User: The target is Cx9C motif-containing protein 4, from rosids: MARQESKEPCKKEACNIQACLSKNNFLPQKCWKVIEQLQACCEKCTYNSTHCASVSGLLKQKPK

The starting minibinder is: SLFNFKNLSKKDQKIAKELEKKLLKIIEKVKKEYSGESLKKIKQIIKKQGKELLAEIAKKNGADDDLAIILLTMIDLMIAMNVQ

Predicted structure:
Amino acid sequence: MARQESKEPCKKEACNIQACLSKNNFLPQKCWKVIEQLQACCEKCTYNSTHCASVSGLLKQKPK
Amino acid sequence: SLFNFKNLSKKDQKIAKELEKKLLKIIEKVKKEYSGESLKKIKQIIKKQGKELLAEIAKKNGADDDLAIILLTMIDLMIAMNVQ
Repeated sequence: MARQESKEPCKKEACNIQACLSKNNFLPQKCWKVIEQLQACCEKCTYNSTHCASVSGLLKQKPK
Repeated sequence: SLFNFKNLSKKDQKIAKELEKKLLKIIEKVKKEYSGESLKKIKQIIKKQGKELLAEIAKKNGADDDLAIILLTMIDLMIAMNVQ
């Protein structure tokens, strides 16, 4: 039973982070909105995606 | 560690760790060799060499689209976190 789309949720959100970092000179502080979108996606799938590999490291860069 | 590879296969975890290790060496080398350049230029040089490394690893091991996106994202994050 093959699904036609990617089997991994959050692929688009991961791509959006790469695009944001490249556009903003690799400054994560300019990309918090898209980073939070990936986190929200990962929470929705209970972190059951390979695309969630980077989310905790990214969130640790956020100031309190 | 900055990355959690738990959902990757053991083969893919080994590939990702190899890229991480080699990319850290590239970052250190480029920062020293191009220390007179702007941070923006240094980041661009690292990204170019990181993509060449990714292509080499992908050719040697095979990488599907999901792994390629993870590795590309890893390159960008490592630049963001190690080149200030």

Advisor: The structures and the changes in binding described here are all predictions, not measurements.

User: What happens when the binder takes F to W at position 5 and I to L at position 79?

Advisor: This mutant is expected to reduce affinity. In the binder's N-terminal loop, F5 only grazes target A53, and the larger W5 finds no lasting partner. On helix 3, L79 lies against target F26 just as I79 does. Binder N7 also loses its hold on target S49, so a disturbed loop may be the cost. The starting design remains the baseline.

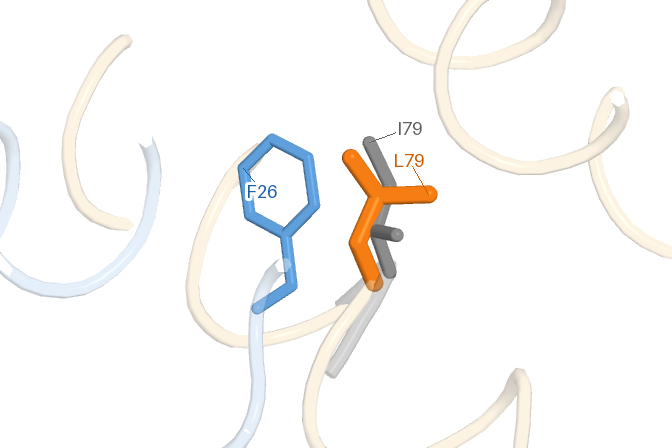
I to L at position 79 beside target F26, with the old side chain gray, the new one orange and target residues blue. In every panel, a dashed line is a polar contact in that particular model; a bond that most other predictions lack is treated as absent in the text.

User: What about N to Q at position 7 with D to K at position 66?

Advisor: Affinity is expected to fall. Binder N7 hydrogen-bonds to the backbone of target Y47 and S49, and the longer Q7 keeps only the Y47 bond. On helix 3, K66 forms a salt bridge with target E8 but gives up the bond D66 makes to target H51. Pairing opposite charges apparently does not make up for the losses.

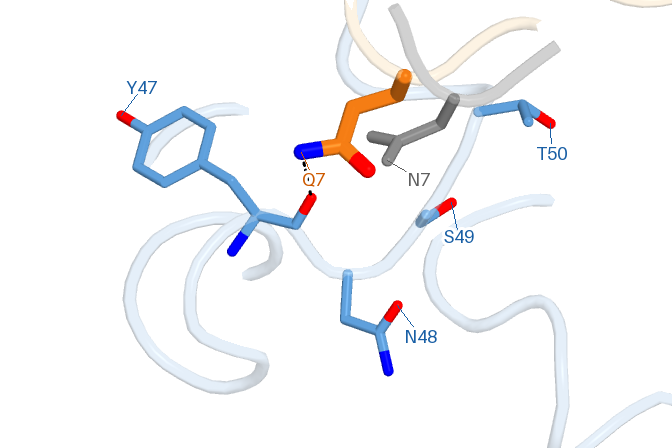
N to Q at position 7, with target Y47, N48, S49 and T50.

User: And K to H at position 47 with L to Y at position 77?

Advisor: The pair is expected to reduce affinity. On binder helix 2, H47 preserves the contact with target F26. On helix 3, L77 nestles among target L21, S54 and L58, whereas Y77 leaves L21 and S54 and bonds to the backbone of G57. The ring may fit this patch less well, and binder N7 also loses its bond to target Y47.

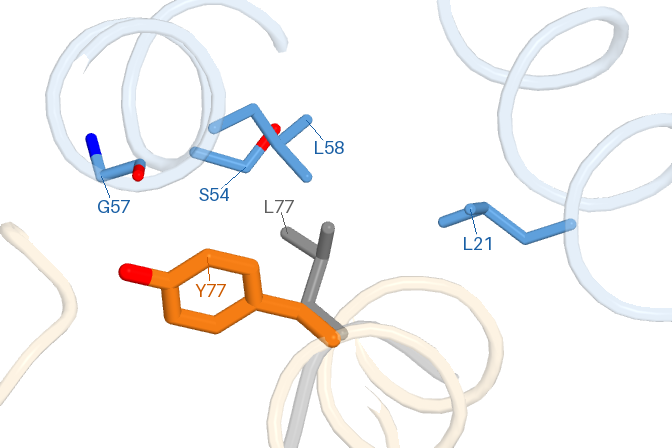
L to Y at position 77, with target L21, S54, G57 and L58.

User: How does K to S at position 47 fare with L to I at position 72?

Advisor: Affinity is expected to stay about the same, so the baseline stands. Binder S47 still touches target F26, and I72 on helix 3 meets target Q18 as L72 does. Position 47 seems not to need a long, charged side chain.

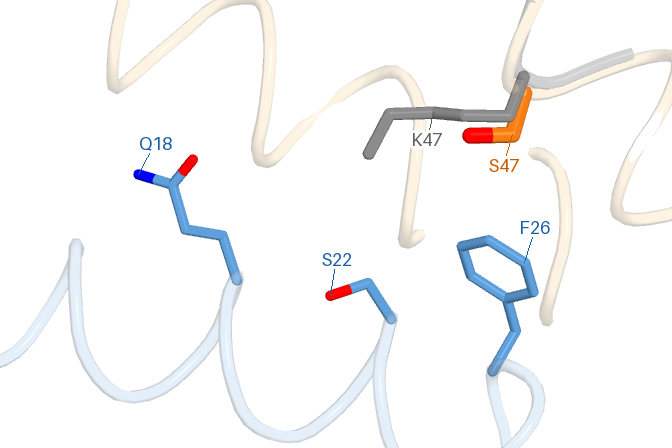
K to S at position 47, with target Q18, S22 and F26.

User: What of F to Q at position 3 and L to M at position 77?

Advisor: This mutant is expected to reduce affinity sharply. In the baseline, the binder's loop residue F3 and helical L77 both rest on target S54. Losing an aromatic ring and swapping a branched side chain for a flexible one could loosen that region, but the mutant cannot be placed reliably on the target, so this is only a guess.

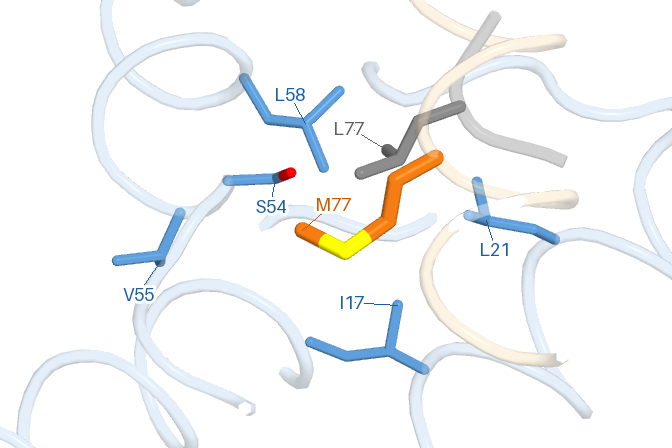
L to M at position 77, with target L21, S54 and L58.

User: Suppose we make K to E at position 40 and A to I at position 80.

Advisor: Together they are expected to enhance affinity, and this mutant becomes the baseline. Near the end of binder helix 3, A80 reaches target F26 and P28, while I80 adds L21 and Q61. On helix 2, E40 touches target N25 as K40 does. Fuller coverage of a largely nonpolar patch is a plausible cause, although the charge reversal may contribute.

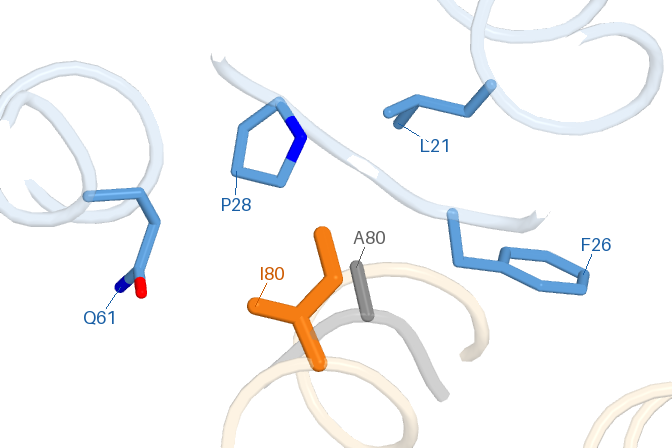
A to I at position 80, with target L21, F26, P28 and Q61.

User: What does E to H at position 40 do alongside D to L at position 76?

Advisor: It is expected to reduce affinity greatly. Binder H40 gains a hydrogen bond to target N25, while nearby K43 loses its bond to that residue's backbone. On helix 3, L76 keeps contact with target L21 and F26 but cannot hydrogen-bond to Q18 as D76 does. Lost polar pairing or the removal of negative charge could be responsible.

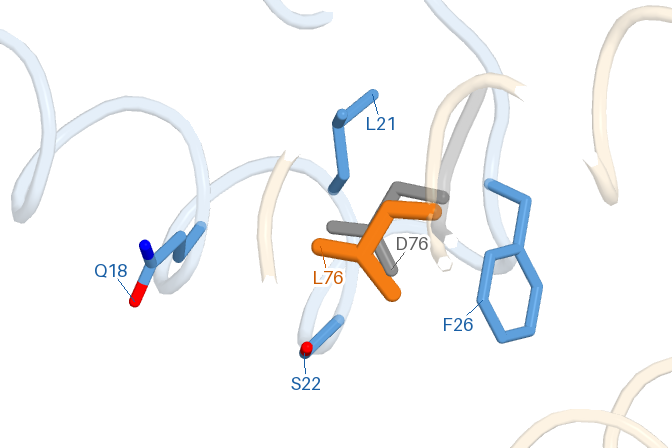
D to L at position 76, with target Q18, L21, S22 and F26.

User: And Q to A at position 44 with K to Y at position 47?

Advisor: These are expected to leave affinity essentially unchanged, and neither is kept. Binder Q44, on helix 2, only brushes target F26, so A44 gives up little. Y47 stays against F26 and trades lysine's hydrogen bond to target S22 for one to Q18, apparently an even exchange.

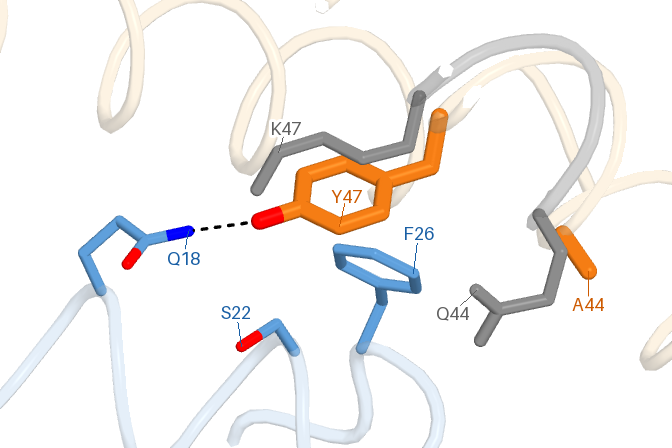
Q to A at position 44 and K to Y at position 47, with target Q18, S22 and F26.

User: How about L to E at position 24 and I to L at position 70?

Advisor: This mutant is expected to enhance affinity and takes over as the baseline. On binder helix 3, I70 touches target T50 and H51, while L70 touches T50 and A53, and binder F3 settles back onto target S54. Leucine's different branching may suit this surface. Position 24, on helix 1, has no stable target contact either way, but an indirect effect cannot be excluded.

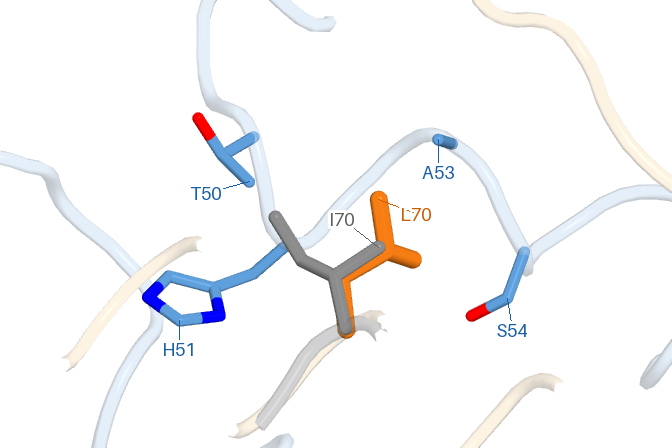
I to L at position 70, with target T50, H51, A53 and S54.

User: What follows from A to D at position 63 and I to N at position 69?

Advisor: Affinity is expected to hold roughly steady, so the baseline does too. Binder position 63 lies in a loop, clear of the target. On helix 3, N69 gives up isoleucine's contacts with target K11, A14 and C15, but hydrogen-bonds to H51 and, through its backbone, to Q18. Binder T73 also gains a bond to Q18 as L72 and D76 lose theirs, so gains and losses may cancel.

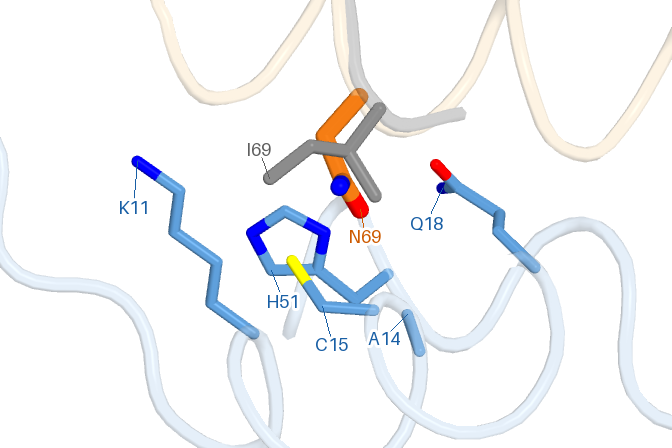
I to N at position 69, with target K11, A14, C15, Q18 and H51.

User: What about F to L at position 5 and I to L at position 80?

Advisor: The combination is expected to reduce affinity substantially. Binder L5 skims target A53 much like F5. L80 keeps target P28 and Q61 but loses L21 and F26, which suggests that side-chain shape matters here as well as hydrophobicity.

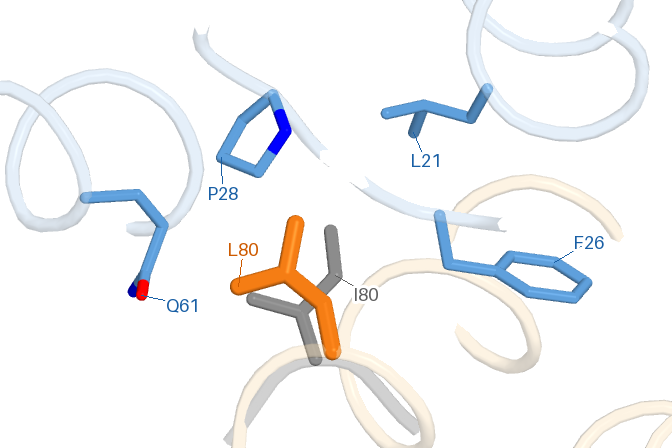
I to L at position 80, with target L21, F26, P28 and Q61.

User: And E to L at position 40 with L to I at position 67?

Advisor: Affinity is expected to drop steeply, though the replaced residues' contacts do not show why. Binder L40 still meets target N25, and position 67 on helix 3 remains at the fringe of target T50. Elsewhere, binder K43 moves its hydrogen bond from the backbone of target N25 to F26, and the salt bridge to target K11 passes from binder D65 to D66.

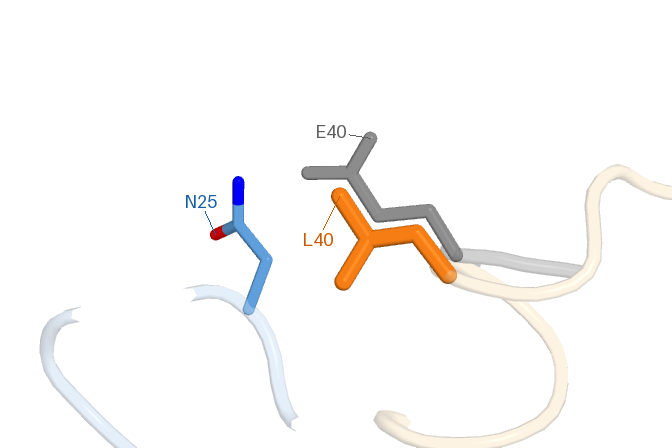
E to L at position 40, with target N25.

User: How do D to M at position 65 and I to Y at position 79 fare?

Advisor: They are expected to reduce affinity. Each removes an interaction from binder helix 3: uncharged M65 cannot keep the salt bridge to target K11, and Y79 loses the contact I79 has with target F26. Either loss could matter.

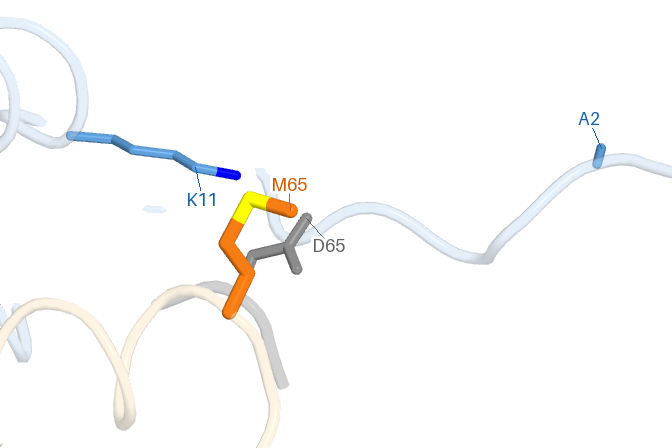
D to M at position 65, with target A2 and K11.

User: What happens with S to K at position 1 and D to E at position 66?

Advisor: This mutant is expected to reduce affinity markedly. At the binder's N-terminus, K1 loses the backbone bond S1 makes to target K60 and brings a like charge near it. E66 keeps a bond to target S6 but exchanges the one to H51 for the backbone of target K7. The shorter aspartate may be better sized for H51.

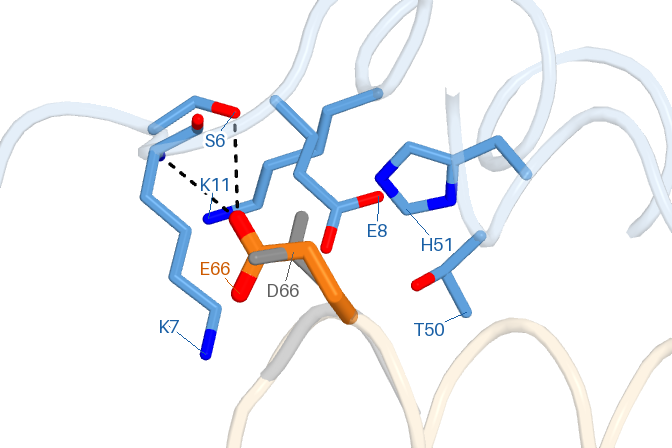
D to E at position 66, with target S6, K7, E8 and H51.

User: And D to T at position 66 with L to E at position 77?

Advisor: Affinity is expected to fall a long way, and no trustworthy arrangement of the complex emerges. In the baseline, binder D66 bonds to target S6 and H51, and L77 lies against G57, L58 and Q61. Threonine may not reproduce those bonds, and a charge beside L58 could be costly, but both ideas are conjecture.

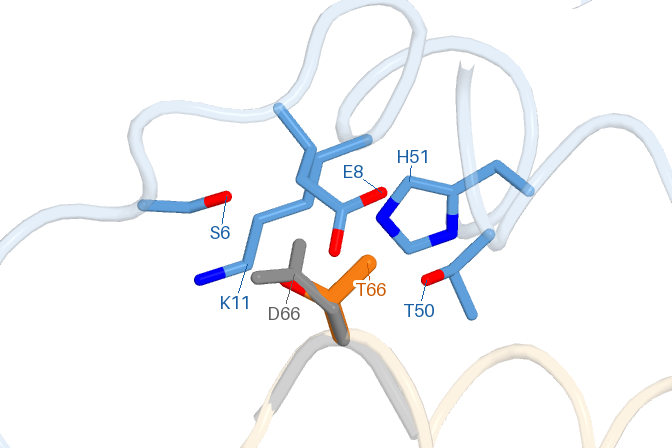
D to T at position 66, laid onto the baseline's pose, with target S6, E8 and H51.

User: What about D to Q at position 12 with I to N at position 69?

Advisor: This pair is expected to enhance affinity, making it the new baseline. Binder N69 again bonds to target H51 and Q18, and T73 again takes up Q18, but this time N69 also stays in touch with target K11. Position 12, on helix 1, makes no lasting target contact before or after. Since N69 gives no gain alongside D63, the accompanying replacement seems to matter, perhaps through charge: D63 adds a negative charge and Q12 removes one.

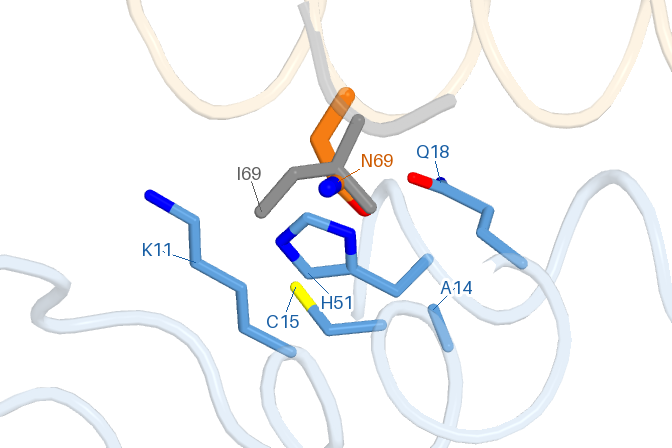
I to N at position 69, with target K11, A14, C15, Q18 and H51.

User: How does L to G at position 67 do with T to V at position 73?

Advisor: It is expected to reduce affinity severely, and its placement on the target is too uncertain to read. Binder T73 bonds to target Q18 and touches S54, and valine has a similar shape without the hydroxyl. L67 hardly reaches the target, but glycine could destabilize helix 3.

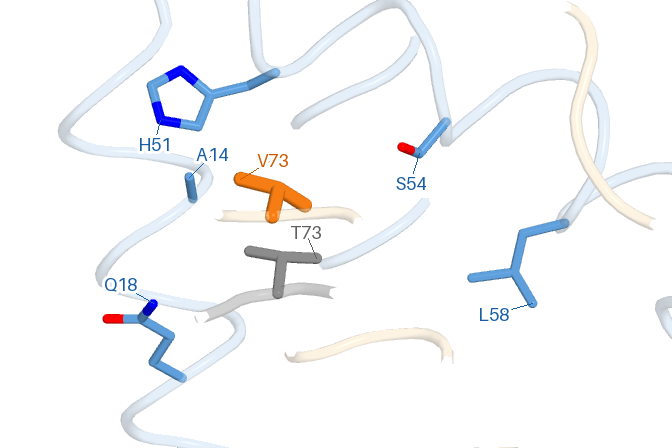
T to V at position 73, with target Q18, H51 and S54.

User: And L to H at position 8 with K to R at position 43?

Advisor: Affinity is expected to decline sharply. In the binder's N-terminal loop, H8 largely loses the contact L8 has with target T50. On helix 2, R43 bonds to the backbone of target F26 instead of N25. The whole binder shifts, and its L2, N4 and N7 lose their bonds to the target backbone, suggesting that one or both original residues help position it.

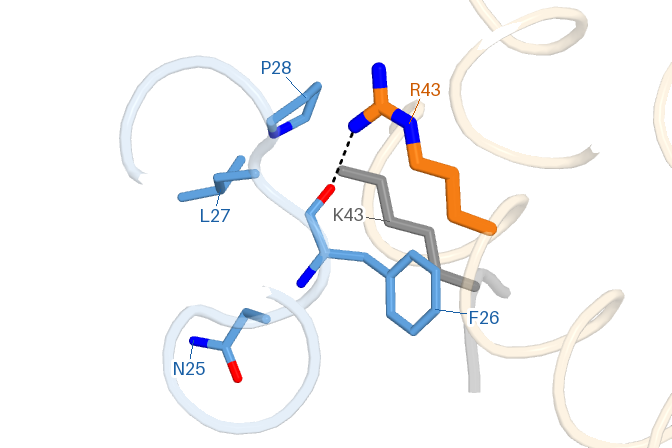
K to R at position 43, with target N25, F26, L27 and P28.

User: What of D to N at position 65 and L to W at position 77?

Advisor: This mutant is expected to reduce affinity greatly, so the baseline is retained. Binder D65 is now only loosely beside target K11, as is N65. W77 reaches target L21 and I35 and keeps L58, but leaves G57 and Q61, and binder I80 loses Q61 too. The bulky ring may displace its neighbours.

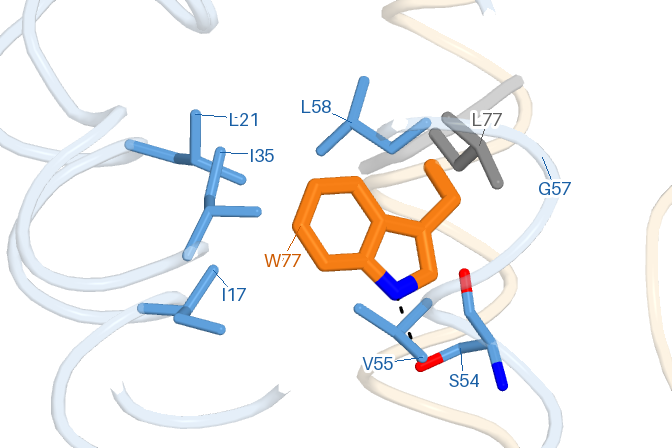
D to N at position 65 and L to W at position 77 make up this mutant, with the latter shown beside target L21, I35, G57 and L58.

User: Which design comes out best, and what does this target want?

Advisor: The best carries Q12, E24, E40, N69, L70 and I80, and is expected to enhance affinity greatly over the start, with a confidently predicted interface. Its sequence is: SLFNFKNLSKKQQKIAKELEKKLEKIIEKVKKEYSGESLEKIKQIIKKQGKELLAEIAKKNGADDDLANLLLTMIDLMIIMNVQ

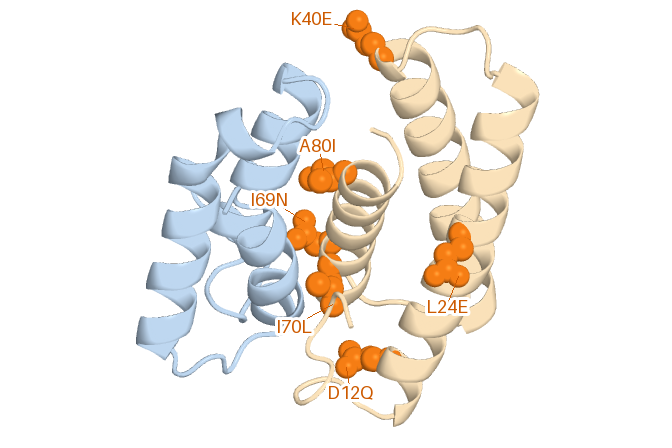
The final complex, with the target pale blue, the binder pale orange and side chains that differ from the start as orange spheres.

Because replacements come in pairs, each preference is an inference. The predictions favor an interface carried by binder helix 3, with aliphatic side chains of particular shapes: L70 against target T50, A53 and S54, L77 against L58, I79 against F26, and I80 across L21, F26, P28 and Q61. They also favor short polar residues on that helix, with D66 and N69 bonding to target H51, T73 to Q18, and D76 retained beside L21 and F26.

At the edges, they favor binder E40 and K43 next to target N25, and an N-terminal loop that bonds to the target backbone through L2, N4 and N7, supported by nonpolar F3 and L8. Binder position 47 appears tolerant. The changes to avoid, on these predictions, are replacing L77, especially with a ring or a charge, replacing D66, removing the polar groups at 73 or 76, and assuming that leucine can stand in for isoleucine at 80.